# Nanobody design against adenosylcobinamide kinase

The target is adenosylcobinamide kinase from Gloeobacterales cyanobacterium ES-bin-141.

Target sequence: MALTLITGPVRSGKSRFAELLATQSALPVTYVATARPDPADLEWAERLSRHQERRPSGWQLIETARHDGSLPEVLTHCQPDQCVLVDSLGTWLADQMLPDDAHEGSLGTQSRLDKQTVQLLDSIRSCAAELILVGEETGWGVVPAYPMGRCFRDRLGKLQQDLAPLTQACYLVVSGYALDLKKLGISVNAPVASGP

Starting nanobody, numbered sequentially along the chain: QVQLQESGGGSVQAGGSLKLSCAASGRSISNDKMGWFRQAPGQDREFVATIAGSGGTVYADSVKGRFTISRDNAKNTGYLQMNSLKPEDTAVYYCAAARRGRYQLLGNIDYWGQGTQVTVSS

Structure prediction before any mutation:
């Protein structure tokens, strides 16, 4: 499979790096936005407008939180001769957590999120496209005092650990520089098939 | 397992044209990306162009509009048509190939050719 994971903190340049890779794929690109729109959030609207202005005009847009189809459905239906850029896994996870805010931490909520994560991983494994996933590094700061914040960072970190063995390449982007983690790093788990 | 052999290099005067070929052997690379890089004396190897198996292309800004990359999957061969050549195009040109999901601008190249010299005199 042709899978790349790009992770890093906010304002690292990771989205710009992902867009560069998608352009260099030499394939038709589908940009998959996973953030839930908030019409009252002017900062979010301005961010979306800036992203649209920077993207090449020929890219297709799918917004998974706007009834364009779930992320697993989008990935399951991709074709081999396209590039798909998902931005981001973090905003996907936040969207999955939103319906159960009042029940955060319950066994029902955790069971639902587990099933959703398995479904996503299965769709990624079956995706025929050149797939680029943008993640988020959220666990480097102070542990949040509230349960939803802890659940989010724990689950996102686990998801990205589960994805990394499936990737051809995994990048950490910090301060505008991208590090190839599979070339520079050592897996902390059982050896994975990395290389030619 | 894949071998790449360039041909078609040589000397031309500025404004002239050359067409490079890159023949692949060992296996079909019709699903791989093919590309061209070049290296002038004392400089790092730089990206020139890439073409996906499906025919999409990306060019370096310095050659856009003057060079055309193409491929013939039936012949397992890639091409670089170089027009309006300038003295600064003088370099050793290398054919490159990479599997799907590799990005040649990042140096993610699985196979390299041996290189062919292109010299553009003023």
């Amino acid at each position: 499979m042709a899978l790349t994971l790009i992770t890093g903190p906010v304002r690292s340049g990771k989205s710009r790096f992902a867009e560069l890779l998608a352009t260099q794929s030499a394939l038709p690109v589908t940009y998959v936005a996973t953030a839930r729109p908030d019409p009252a959030d002017l900062e979010w609207a301005e961010r979306l407008s800036r992203h649209q202005e920077r993207r090449p005009s020929g890219w297709q847009l799918i917004e998974t939180a706007r009834h364009d189809g779930s992320l697993p459905e989008v990935l399951t239906h991709c074709q081999p001769d396209q590039c798909v850029l998902v931005d981001s896994l973090g905003t996907w996870l936040a969207d999955q957590m939103l319906p159960d805010d009042a029940h955060e931490g319950s066994l029902g909520t955790q069971s639902r999120l587990d099933k959703q994560t398995v479904q996503l991983l299965d769709s990624i494994r079956s995706c025929a496209a050149e797939l680029i996933l943008v993640g988020e590094e959220t666990g480097w700061g102070v542990v949040p005092a509230y349960p939803m914040g802890r659940c989010f960072r724990d689950r996102l970190g686990k998801l990205q650990q589960d994805l990394a063995p499936l990737t051809q390449a995994c990048y950490l982007v910090v301060s505008g520089y991208a590090l190839d983690l599979k070339k520079l790093g050592i897996s902390v788990n059982a050896p994975v098939a990395s290389g030619p | 397992q894949v071998q790449l052999q360039e041909s078609g290099g040589g000397s031309v005067q500025a404004g002239g044209s050359l067409k490079l070929s890159c023949a692949a052997s060992g296996r079909s690379i019709s699903n791989d990306k093919m590309g061209w890089f070049r290296q002038a004396p004392g400089q790092d190897r730089e990206f020139v162009a890439t073409i996906a198996g499906s025919g999409g292309t990306v060019y370096a800004d310095s050659v856009k509009g003057r060079f055309t990359i193409s491929r013939d999957n039936a012949k397992n061969t890639g091409y670089l048509q170089m027009n309006s050549l300038k003295p600064e195009d003088t370099a050793v040109y290398y054919c490159a190939a990479a599997r799907r999901g590799r990005y040649q601008l990042l140096g993610n190249i699985d196979y390299w050719g041996q290189g062919t010299q292109v010299t553009v005199s003023s």

All structures and binding effects described here are computed predictions, and none is an experimental finding.

## CDR1 and CDR3

Adding Asp32Tyr to the starting binder, our initial template, should make binding weaker. Neither the aspartate nor the tyrosine at this CDR1 position makes steady contact with the target, so the contacts do not explain the loss. The template keeps Asp32.

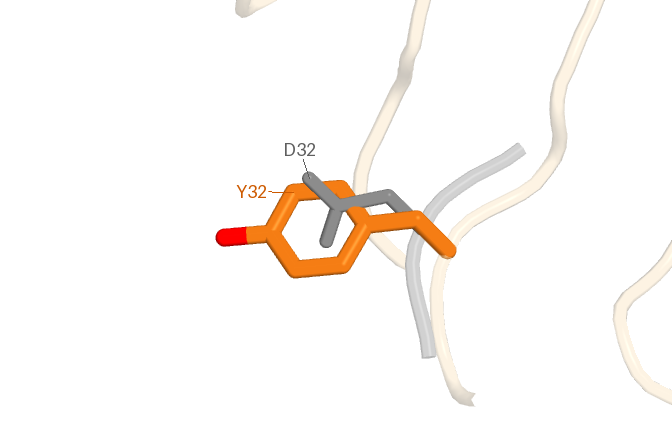
Asp32Tyr, with the old side chain gray and the new one orange; target residues are blue in the close-ups, but none is near enough to appear here. Here and below, any dashes link polar atoms that lie close in one sampled model; the description keeps to bonds found in a majority of the models.

Leu105Glu, in CDR3, pushes predicted binding sharply downward. The template's leucine rests against target Gln24, whereas the glutamate candidate has no reliable docked arrangement. A likely reason is that a carboxylate is costly to shield from water at a spot where a nonpolar side chain fits. Leu105 stays.

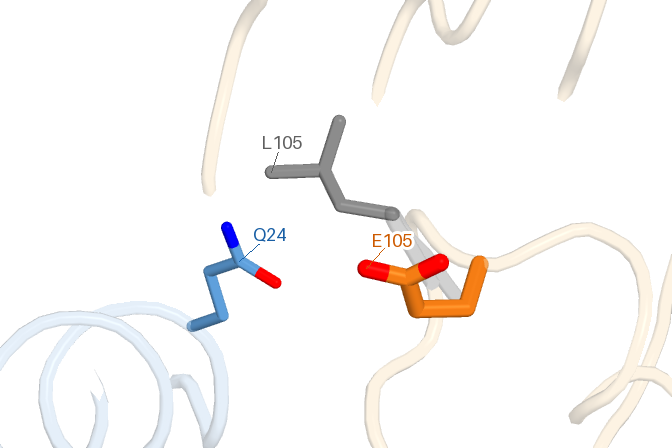
Leu105Glu beside target Gln24, with the variant overlaid on the earlier design's pose.

## CDR2 and the Pro80–Ala128 site

The sequence containing Gly56Ala is expected to bind the target much more loosely. Gly56, in CDR2, only grazes target Ala26, yet with alanine there the complex cannot be modelled with confidence. Glycine takes up minimal space and allows backbone angles that other residues disfavor, and either property may matter here. The template is unchanged.

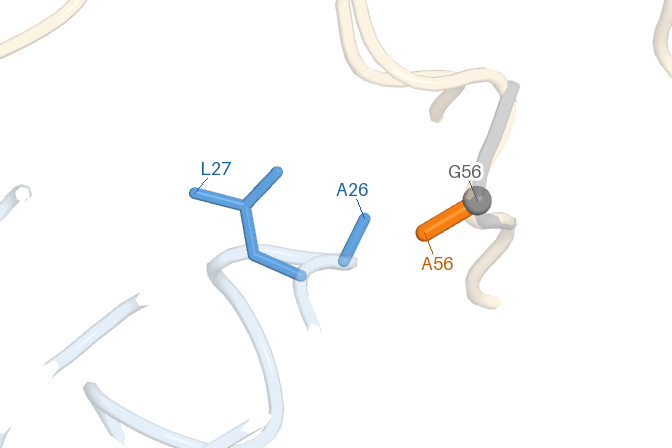
Gly56Ala near target Ala26 and Leu27, with the variant overlaid on the earlier design's pose.

Introducing Arg100Glu into CDR3 should make binding far weaker. The arginine side chain hydrogen-bonds to the backbone of target Pro80 and Ala128 and lies against target Glu130, while its own backbone bonds to target Gln168. With glutamate, no dependable pose emerges. A carboxylate cannot donate hydrogen bonds to backbone carbonyls, and it probably repels Glu130 as well. Arg100 is retained.

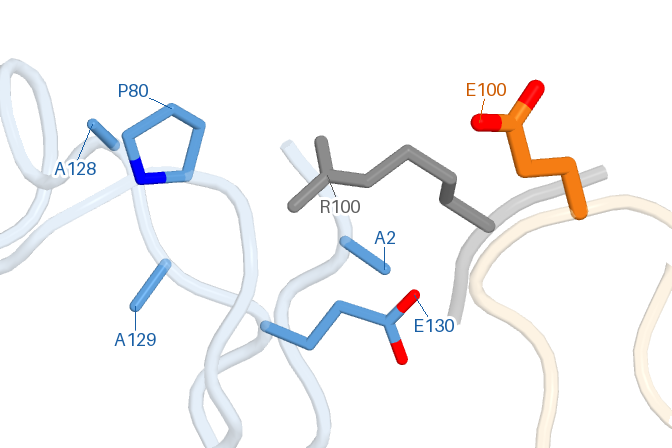
Arg100Glu with target Ala2, Pro80, Ala128, Ala129 and Glu130.

## The CDR3 base and loop

Basically, Ala98Val pushes predicted binding upward. Neither residue at this position, near the base of CDR3, touches the target steadily, but contacts shift elsewhere. The backbones of binder Gln104 and Gly107 gain hydrogen bonds to target Gln24 and Lys183, respectively. Meanwhile, binder Lys33 loses its bond to the backbone of target Ser25, Leu105 leaves target Gln24, and Leu106 leaves target Phe17.

The branched valine plausibly props the loop in a shape that suits the target better. This candidate becomes the template.

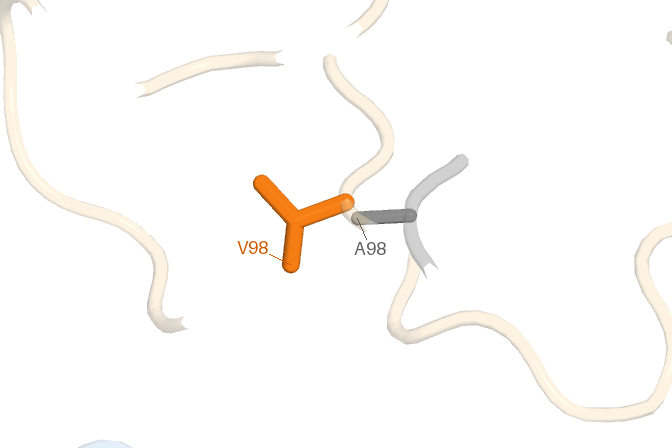
Ala98Val, with no target residue close enough to be drawn.

The sequence containing Arg100Leu is predicted to bind far more loosely than the new template. Arginine's hydrogen bonds to the backbone of target Pro80 and Ala128 give way to an uncertain pose. Leucine offers hydrocarbon surface but no side-chain donor or positive charge. Together with the glutamate result, this suggests that the site needs more than the absence of a negative charge. The arginine stays.

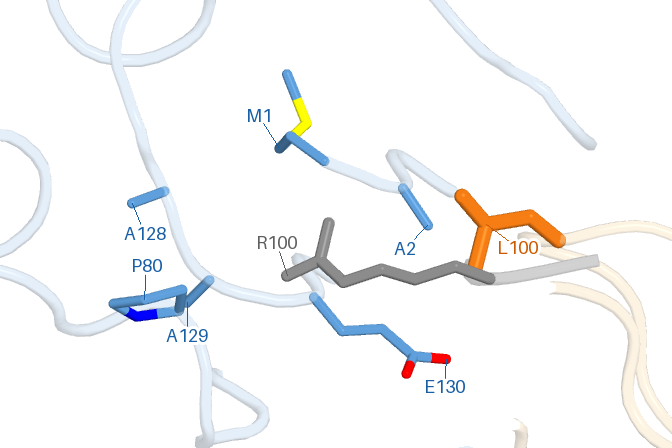
Arg100Leu with target Met1, Ala2, Pro80, Ala128, Ala129 and Glu130.

Adding Leu105Thr should weaken binding greatly. In this template, Leu105 nestles against target Leu20 and Leu21, a hydrophobic patch on a helix. The threonine candidate cannot be placed reliably. Threonine is shorter and carries a hydroxyl, so, like glutamate, it probably makes a poor substitute for leucine's nonpolar surface. The mutation is dropped.

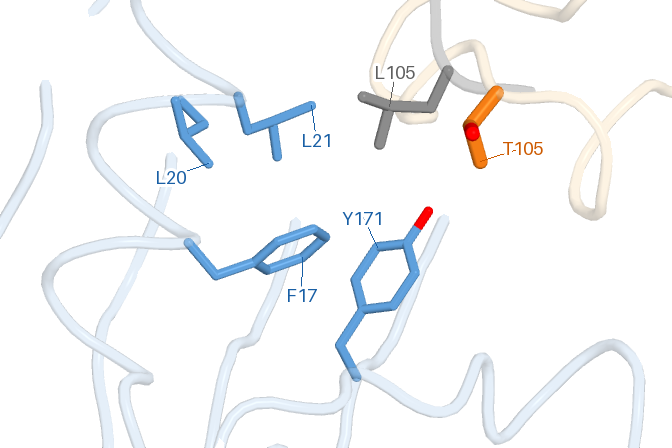
Leu105Thr with target Phe17, Leu20, Leu21 and Tyr171.

## The Gln24–Ala26 edge and the Glu130 region

Val58Tyr, in CDR2, pushes modelled binding steeply downward. Valine sits against target Ala26, while tyrosine instead contacts target Thr23 and Gln24. At the same time, binder Tyr103 loses its packing on Gln24, and binder Gln104 loses its backbone hydrogen bond to that residue. The large ring seems to gain its contacts at the expense of CDR3. The template keeps Val58.

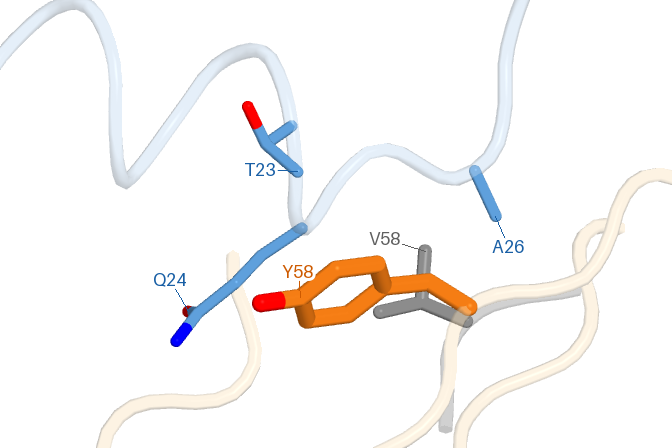
Val58Tyr with target Thr23, Gln24 and Ala26.

The sequence containing Arg100Tyr is expected to hold the target much more loosely. No trustworthy pose replaces the one in which arginine bonds to target Pro80 and Ala128. Tyrosine can donate a hydrogen bond, but its hydroxyl sits on a rigid, uncharged ring. The results for glutamate, leucine and tyrosine all suggest that this site prefers a flexible, positively charged donor beside target Glu130. Arg100 remains.

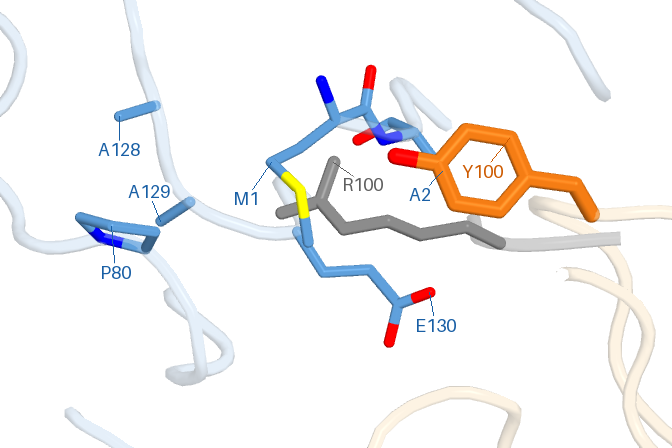
Arg100Tyr with target Met1, Ala2, Pro80, Ala128, Ala129 and Glu130.

## CDR3 facing Gln24 and Lys183

Adding Gln104Met to the binder should make binding tighter. Glutamine and methionine both hydrogen-bond to target Gln24 through their backbone, so the contacts do not account for the gain. Methionine is similar in length but less polar, and it may be easier to shelter from water near the interface. This candidate becomes the template, carrying both Ala98Val and Gln104Met.

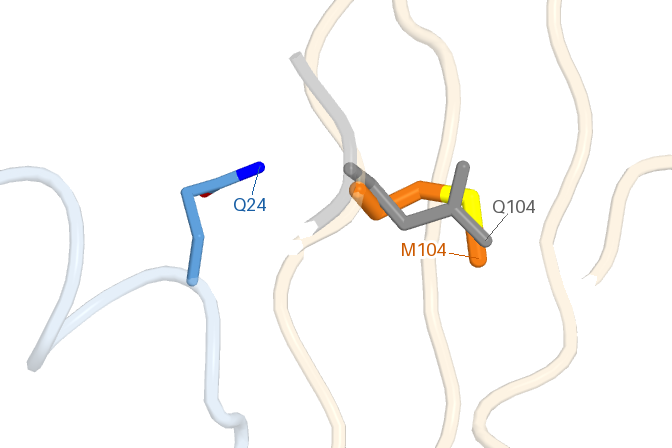
Gln104Met beside target Gln24.

Gly107Gln leaves predicted binding about where it is. The glycine's backbone hydrogen bond to target Lys183 disappears, and glutamine makes only glancing contact with that lysine. Elsewhere, binder Leu105 gains contact with target Phe17, and binder Asn108 gains a hydrogen bond to target Tyr171. The gains and the loss appear to cancel, and the template keeps Gly107.

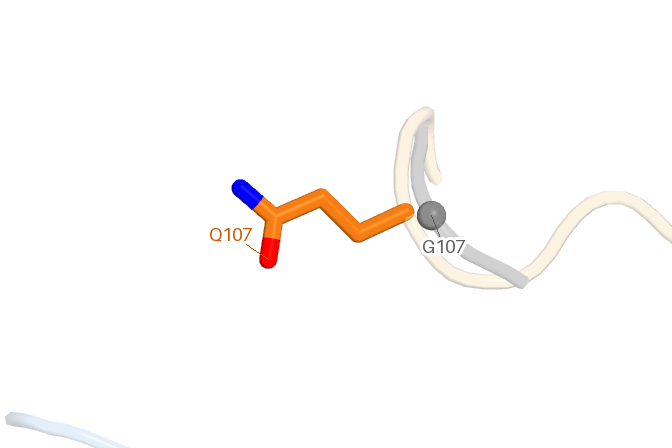
Gly107Gln, with no target residue near enough to be drawn.

The sequence containing Met104Arg is predicted to bind much more loosely. Methionine's backbone bonds to target Gln24, whereas the arginine candidate has no well-defined pose. Arginine could in principle make the same backbone bond, which points to its side chain as the cause. Both glutamine and methionine are neutral and smaller, so added charge or bulk may be the problem. Met104 stays.

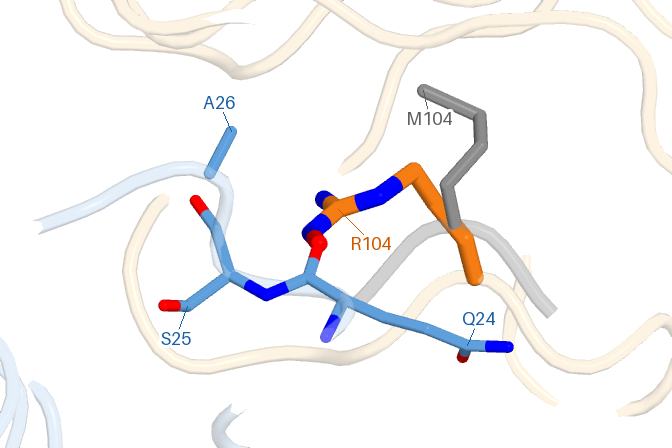
Met104Arg with target Gln24, Ser25 and Ala26.

## The Ala26 loop and the Leu21 helix

Introducing Gly56Ile should make binding far weaker. Glycine again just brushes target Ala26, and isoleucine, like alanine, leaves the complex without a credible pose. Since a small and a large side chain have the same effect, the position probably needs glycine's backbone freedom or has no spare room at all. Gly56 is kept.

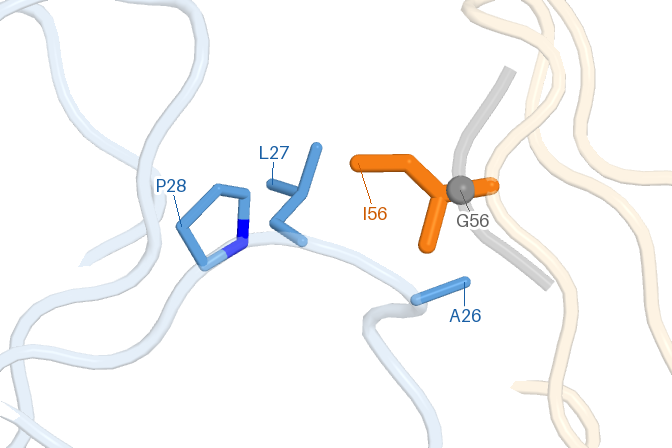
Gly56Ile with target Ala26, Leu27 and Pro28.

Basically, Tyr103Met pushes expected binding a long way downward. This CDR3 tyrosine lies against target Leu21, Gln24 and Ser25 on the helix and Ile132 on a strand. With methionine, the binder's placement becomes uncertain. A slender, flexible chain presumably cannot fill the space as a broad aromatic ring does. The template retains Tyr103.

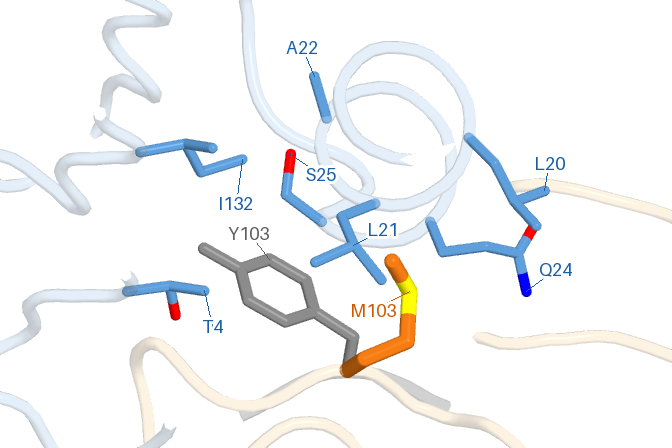
Tyr103Met among target Leu21, Gln24, Ser25, Ile132 and their neighbors, with the variant overlaid on the earlier design's pose.

The sequence containing Leu105Thr, now tested alongside Met104, is predicted to bind more loosely than the template. Leucine packs against target Leu20 and Leu21, whereas threonine only skims Leu21 and Gln24. The penalty is smaller than before and a pose survives, but the shorter, more polar side chain still appears to cover the patch poorly. Leu105 stays.

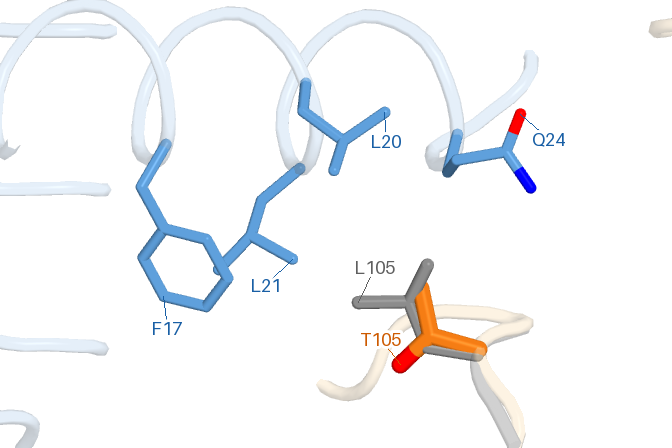
Leu105Thr with target Phe17, Leu20, Leu21 and Gln24.

## The whole interface

The best design overall carries Ala98Val and Gln104Met. It is predicted to bind far better than the starting nanobody, and its interface is modelled with confidence.

Final sequence: QVQLQESGGGSVQAGGSLKLSCAASGRSISNDKMGWFRQAPGQDREFVATIAGSGGTVYADSVKGRFTISRDNAKNTGYLQMNSLKPEDTAVYYCAAVRRGRYMLLGNIDYWGQGTQVTVSS

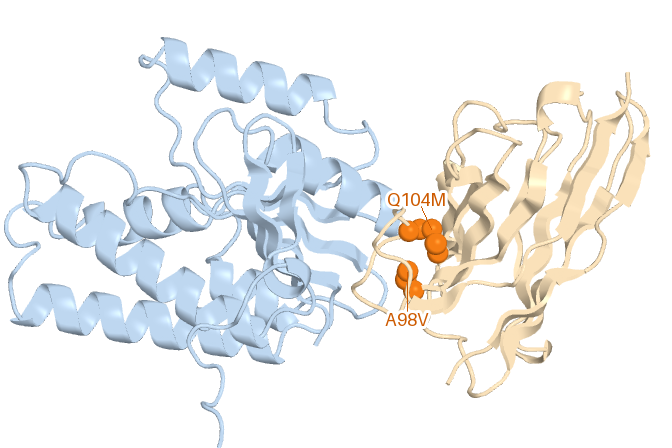
The final complex, with the target pale blue, the binder pale orange and the side chains that differ from the start shown as orange spheres.

The predictions favor a binder whose CDR3 carries the interface. Position 100 calls for arginine, which bonds to the backbone of target Pro80 and Ala128 beside Glu130. Position 103 calls for a broad ring, as in tyrosine, between the Leu21 helix and Ile132, and position 105 for a nonpolar leucine against target Leu20 and Leu21. Valine at 98 appears to support the loop indirectly, and neutral methionine is preferred at 104. Position 107 is more tolerant, accepting glycine or glutamine.

Around this core, CDR2 does best with glycine at 56 and a compact valine at 58, both beside target Ala26. Binder Lys33 forms a salt bridge with target Glu130, while binder Phe47, Ala52 and Ser54 add packing, although no candidate tests these positions.

The predictions argue against replacing Arg100 or Tyr103, adding a side chain at 56, placing tyrosine at 32 or 58, introducing arginine at 104, or putting a short polar or acidic residue at 105.